# A helical minibinder against a fatty acid-binding protein

The starting design was a 78-residue minibinder that laid its first and third helices against a liver-like fatty acid-binding protein from Phlebobranchia.

Target sequence: MVDAFLGTFVVETRNNFDGFMKGVGVPDEYIEIARKVFPTTEITKDGDSFTVKRIRPQKTTSNTFKLGEETEVETIKGDKVKVTINMVGSQMVTKGENYCVTTEMDGGKLKETITLKGHTLTRWSKRA

Starting binder sequence: SFSPESEAEARRLLREILRIAERYFRRRGVSDAVIERIKRQVYREFERKKPGLGPRELIQALIRRVFDLMRRYEDRKQ

Predicted starting complex, target first:
Amino acid sequence: MVDAFLGTFVVETRNNFDGFMKGVGVPDEYIEIARKVFPTTEITKDGDSFTVKRIRPQKTTSNTFKLGEETEVETIKGDKVKVTINMVGSQMVTKGENYCVTTEMDGGKLKETITLKGHTLTRWSKRA
Amino acid sequence: SFSPESEAEARRLLREILRIAERYFRRRGVSDAVIERIKRQVYREFERKKPGLGPRELIQALIRRVFDLMRRYEDRKQ
């Protein structure tokens, strides 16, 4: 159910953060600094519109969209890409050119599998 | 959730962050004189913002500042 994703989540753990960031071209020093902070994600719904707010030290972004409708999002590297966001079973799937985010609930945590330019990061966020 | 709990922790973390940023600036050809001015600027901002922010908020604001400064030199190449 999409309502399961609504709320405020703080990244708790990451898998392959350094490998992912290096693979997509982020300089080592940015990675070393970024690893020291864990962003917050707020997901809300108003009718058919969803709003995802990403709160990080370097930037806070907000994206409002409807499922199936093309929108523009900012990747974890900071690039803007056009995507479509849909539910596939119990997963929310964000898909664009060389960019995919699969979001699902995993043991009460928000699990995000982020693929960008063939590199994959997995992260788990605790509900706040 | 990772966050400094005290001013001393925030200052120690900022010092570590600035050492990392210093390596970045040197790789981009930034002179020692400019690097020292950048570090002084960030430390002055730390002191200026300290009365109005908790340690967590303070270090986050300063990391944002450091990233902005690093971004100014992103296109310079060795």

Binder helix 1 ran along the target helix that carries E29, Y30, E32, I33 and K36. Binder helix 3 met the same helix through F67 and M70 and reached the target loop around P57, while F2, near the binder's N-terminus, rested on target K36 and F38.

All structures and binding effects described here were computed with a model, and none was measured. Each variant was built from, and compared with, the best design so far, called the reference. Substitutions always refer to the binder.

## The Y30 patch and the F38 edge

The variant carrying Y24F and R28L was predicted to bind about as well as the reference. In helix 1, F24 lay against target E29 and Y30 as the tyrosine had, suggesting that the hydroxyl was dispensable. L28 gave up the arginine's faint contact with target P27, and binder E74 gained a hydrogen bond to Y30. Neither substitution was kept.

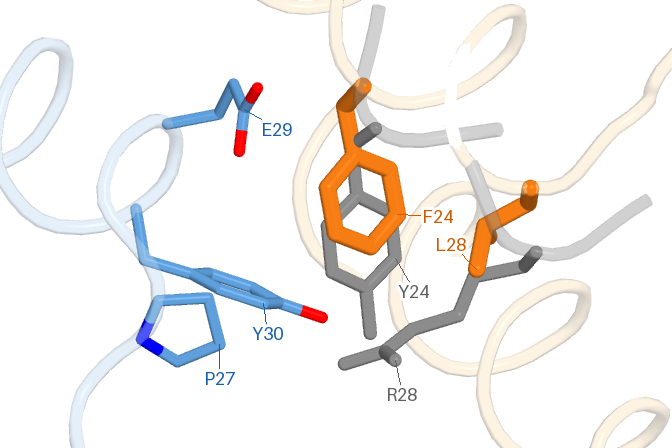
Y24F and R28L near target P27, E29 and Y30, with old side chains in gray, new ones in orange and target residues in blue. Dashes in these pictures mark polar contacts in a single prediction; some don't hold up in repeat predictions, and the text doesn't count them.

With M70S, predicted binding was far weaker. The helix 3 methionine had covered target E29, Y30 and I33, and the variant could not be placed on the target with confidence. A short, polar serine presumably could not fill that largely nonpolar space.

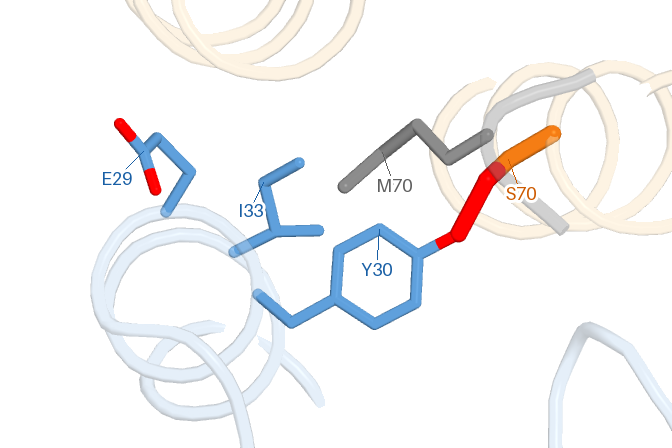
M70S beside target E29, Y30 and I33.

F2I was computed to be favorable and became the reference. The phenylalanine in the N-terminal loop had packed against target K36 and F38, whereas isoleucine only grazed them. The contacts did not explain the gain, but an aromatic ring was evidently not required here.

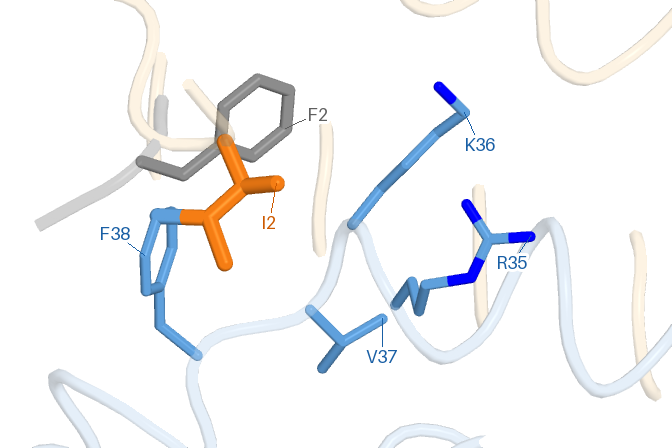
F2I with target R35, K36, V37 and F38.

Q60I was also predicted to strengthen binding and was carried forward. In helix 3, the glutamine had brushed target F38, while the isoleucine lightly touched target R56 and P57. Binder R56 gained hydrogen bonds to target T40 and the F38 backbone, although binder E16 and I17 lost packing on K36, and R64 on P57. A nonpolar side chain may have helped the helix settle differently along this edge.

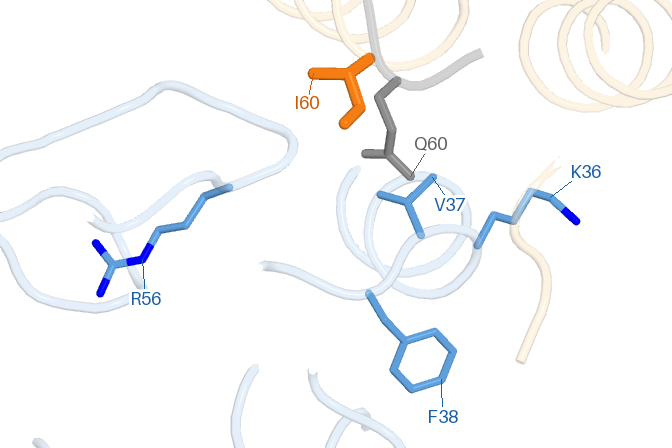
Q60I with target K36, V37, F38 and R56.

## Helix 1 along the target helix

I17M was predicted to bind far worse. Both side chains packed on target I33, but binder L13 lost its contact with K36, I63 left I33, and binder R56 lost its bond to the F38 backbone. New contacts from binder S1, I2 and E16 did not compensate. The longer, unbranched methionine may have disturbed the fit of both helices around I33.

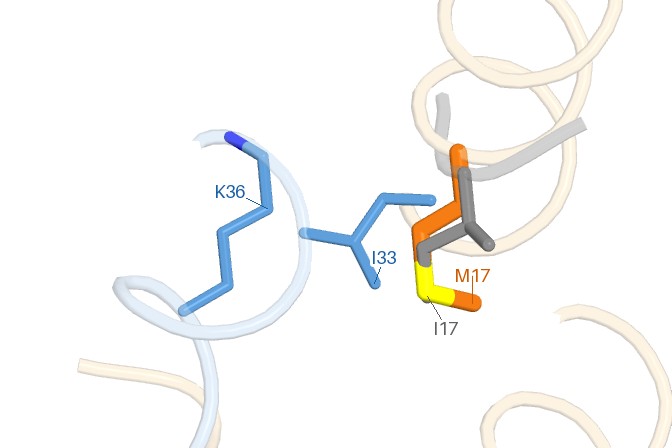
I17M beside target I33 and K36.

Pairing I17M with E36A likewise gave far weaker predicted binding. Binder position 36, in helix 2, had no lasting target contact as either residue. M17 still met target I33, but L13 again left K36, and binder R56 lost its bonds to F38 and T40. The result resembled that of I17M alone.

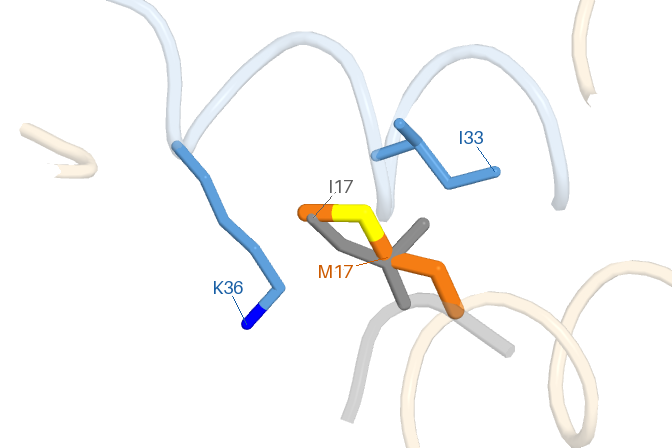
I17M, from the variant also carrying E36A, with target I33 and K36.

The combination of L13N and I17M was computed to be highly unfavorable. Binder L13 and I17 had rested on target K36 and I33, respectively, and the model now found no reliable bound arrangement. Since I17M was already costly alone, the asparagine's share could not be judged.

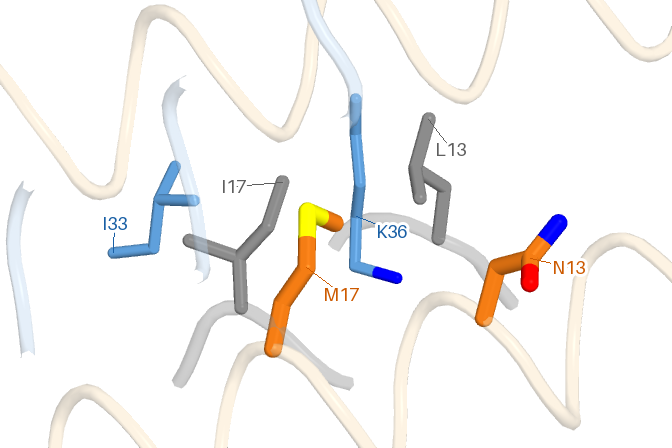
L13N and I17M near target I33 and K36.

Y24V left predicted binding essentially unchanged and was not retained. Valine kept the contact with target E29 but no longer reached Y30. Binder E74 packed on Y30 instead, S1 met F38, and F67 lost contact with A34. Position 24 thus appeared to tolerate a much smaller side chain.

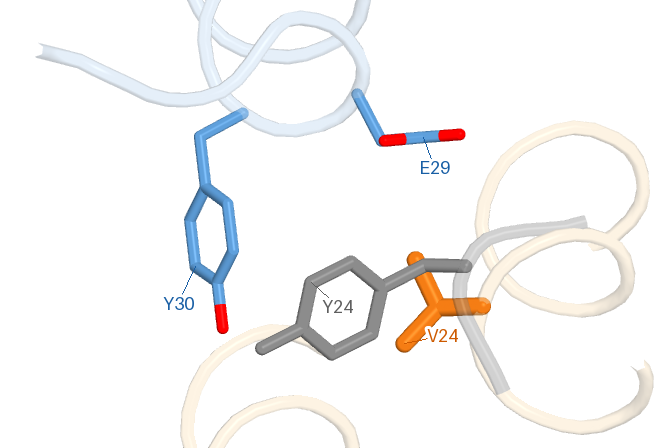
Y24V beside target E29 and Y30.

## Helix 3 and the P57 loop

I60E was predicted to weaken binding. The glutamate made only glancing contacts with target V37, I55 and P57, and binder R64 lost its hydrogen bond to target T60. A charge probably suited these nonpolar neighbors poorly, consistent with isoleucine also having outperformed glutamine.

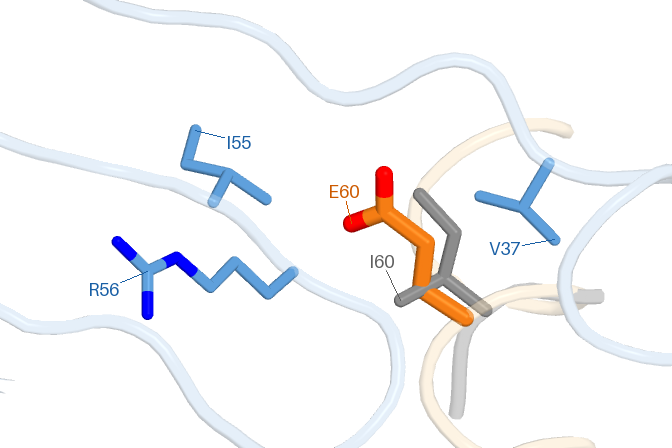
I60E with target V37, I55 and R56.

Predicted binding was also weaker with R64A. The arginine had donated hydrogen bonds to target T60 and the backbone of target R56 and P57, while lying along Q58 and K59. Alanine retained only the Q58 contact, and binder F67 lost P57 and Q58, although I60 now packed on P57. The arginine's reach and hydrogen-bond donors probably held this loop against helix 3.

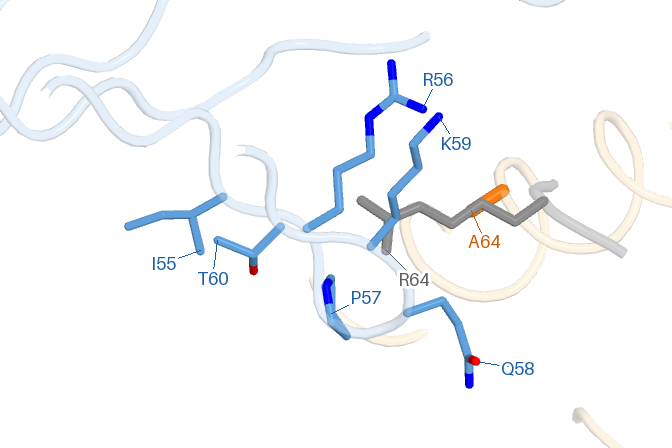
R64A beside target I55, R56, P57, Q58, K59 and T60.

## The face around E32 and I33

The variant with L13N and Y24V was predicted to bind worse. N13 lost the leucine's contact with target K36, while V24 touched E29 and Y30. The binder shifted, moving I17 from target I33 to K36 and breaking the bonds from binder R56 to F38 and T40. Because Y24V alone had made little difference, L13N was the likelier cause, perhaps because asparagine packs poorly on the hydrocarbon stem of a lysine.

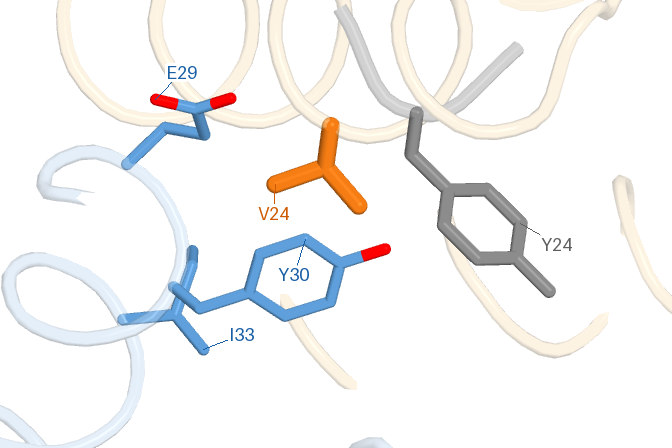
Y24V near target E29, Y30 and I33, with the old binder laid onto the new pose.

L13M together with I20F made predicted binding far weaker. L13 had lain on target K36, and I20 among E29, E32 and I33, but the variant had no dependable pose. A bulky ring may have crowded the snug site at position 20, though neither substitution was tested alone.

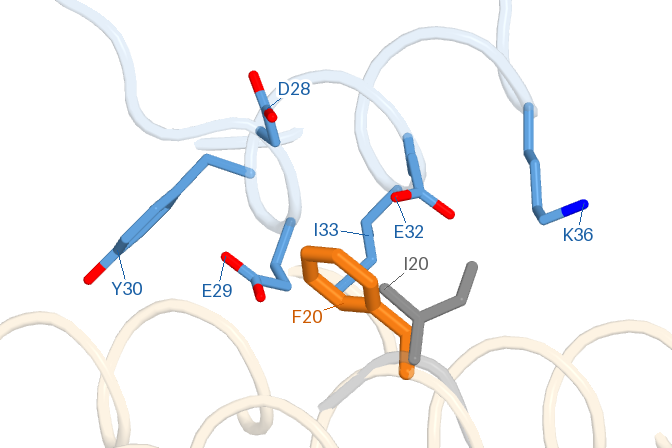
I20F with target D28, E29, Y30, E32, I33 and K36, the variant laid onto the earlier design's pose.

A21L was computed to be very unfavorable. The helix 1 alanine had only grazed target I33, and leucine packed against it. However, binder M70 lost E29 and I33, and F67 lost A34, while I20 picked up K36. The added bulk seems to have won its contact by displacing helix 3.

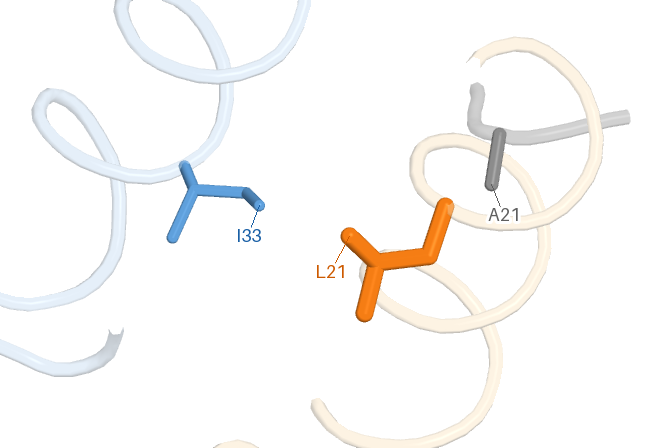
A21L beside target I33.

R23E, too, was predicted to bind far worse. The arginine had formed a salt bridge with target E32, and after the charge reversal the model could not dock the binder with confidence. Glutamate would be expected both to lose that attraction and to repel target E29 and E32.

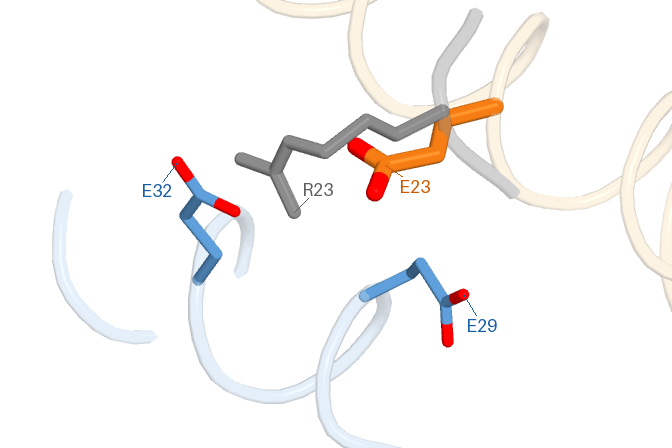
R23E with target E29 and E32.

## Around V37 and the periphery

With I2M and R56T, predicted binding was stronger, and this variant became the reference. M2 lost the isoleucine's light contacts with target K36 and F38, and T56, in helix 3, gave up the arginine's hydrogen bonds to F38 and T40. Binder R64 gained a bond to the backbone of target K59, which may have contributed. Neither substitution could be credited separately, but the bonds from position 56 were apparently dispensable.

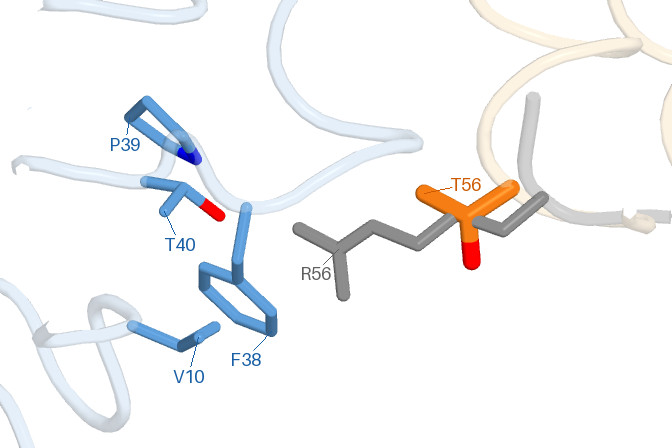
R56T with target V10, F38, P39 and T40.

The helix 3 pair I59L and V66I was predicted to weaken binding. L59 only brushed target V37, where isoleucine had packed, and I66 remained in marginal contact with I33, like the valine before it. Binder F67 also lost A34. Even these conservative changes of shape may have loosened the fit, although their effects were not separated.

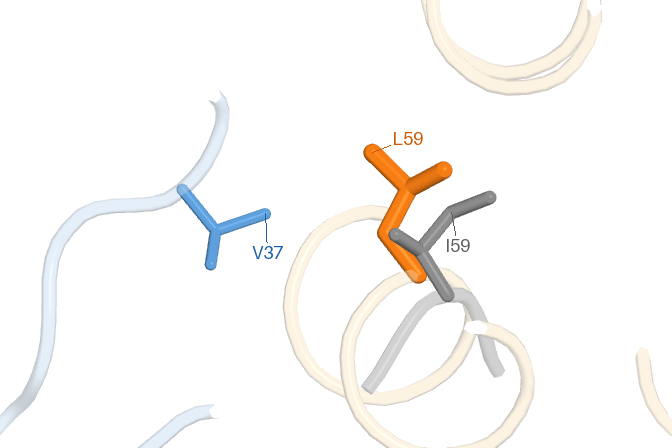
I59L beside target V37.

K49L was computed to be unfavorable. Neither residue at this helix 2 position made a persistent target contact, and the only change at the interface was added packing of binder E16 on K36. The contacts offered no explanation for the loss.

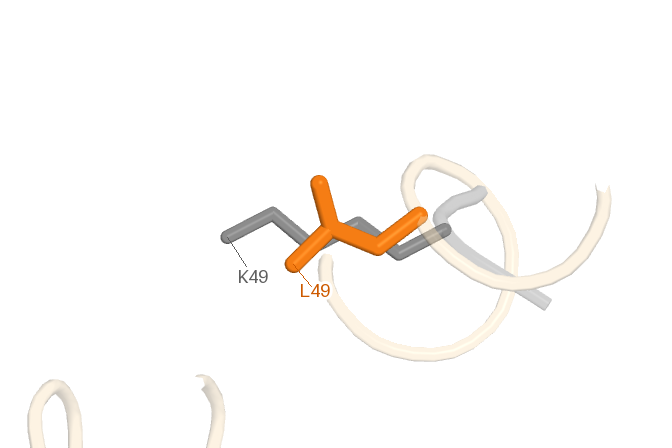
K49L, with no target residue close enough to be drawn.

## The interface as a whole

The best design was the variant that introduced I2M and R56T. It differed from the start by F2M, R56T and Q60I and was predicted to bind far better, with a confidently modelled interface.

Final binder sequence: SMSPESEAEARRLLREILRIAERYFRRRGVSDAVIERIKRQVYREFERKKPGLGPTELIIALIRRVFDLMRRYEDRKQ

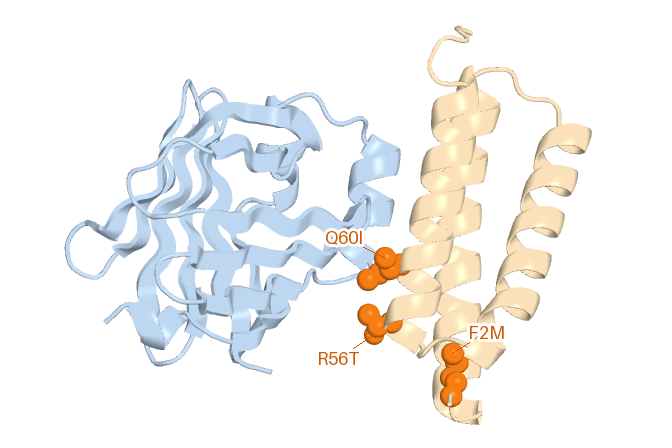
The final complex, with the target in pale blue, the binder in pale orange and the side chains that differ from the start as orange spheres.

The predictions favored a closely fitted nonpolar surface around target I33, supplied by binder I17, I20, I63, F67 and M70, with a small residue at position 21. Binder I59 and I60 extended that surface over target V37, and leucine appeared preferable to asparagine at position 13. Around this core, the favored design matched the target's charges, with binder R23 and R27 facing the acidic E29/E32 patch and E16 pairing with K36. It also used the long hydrogen-bond donor R64 to engage the backbone of the P57 loop. Positions 2 and 24 were more forgiving.

The changes to avoid, by these predictions, were extra bulk at position 21, methionine at 17, a small polar residue at 70, a negative charge at 23 or 60, and truncation of R64. Preserving the joint fit of both helices around target I33 appeared to matter more than adding contacts.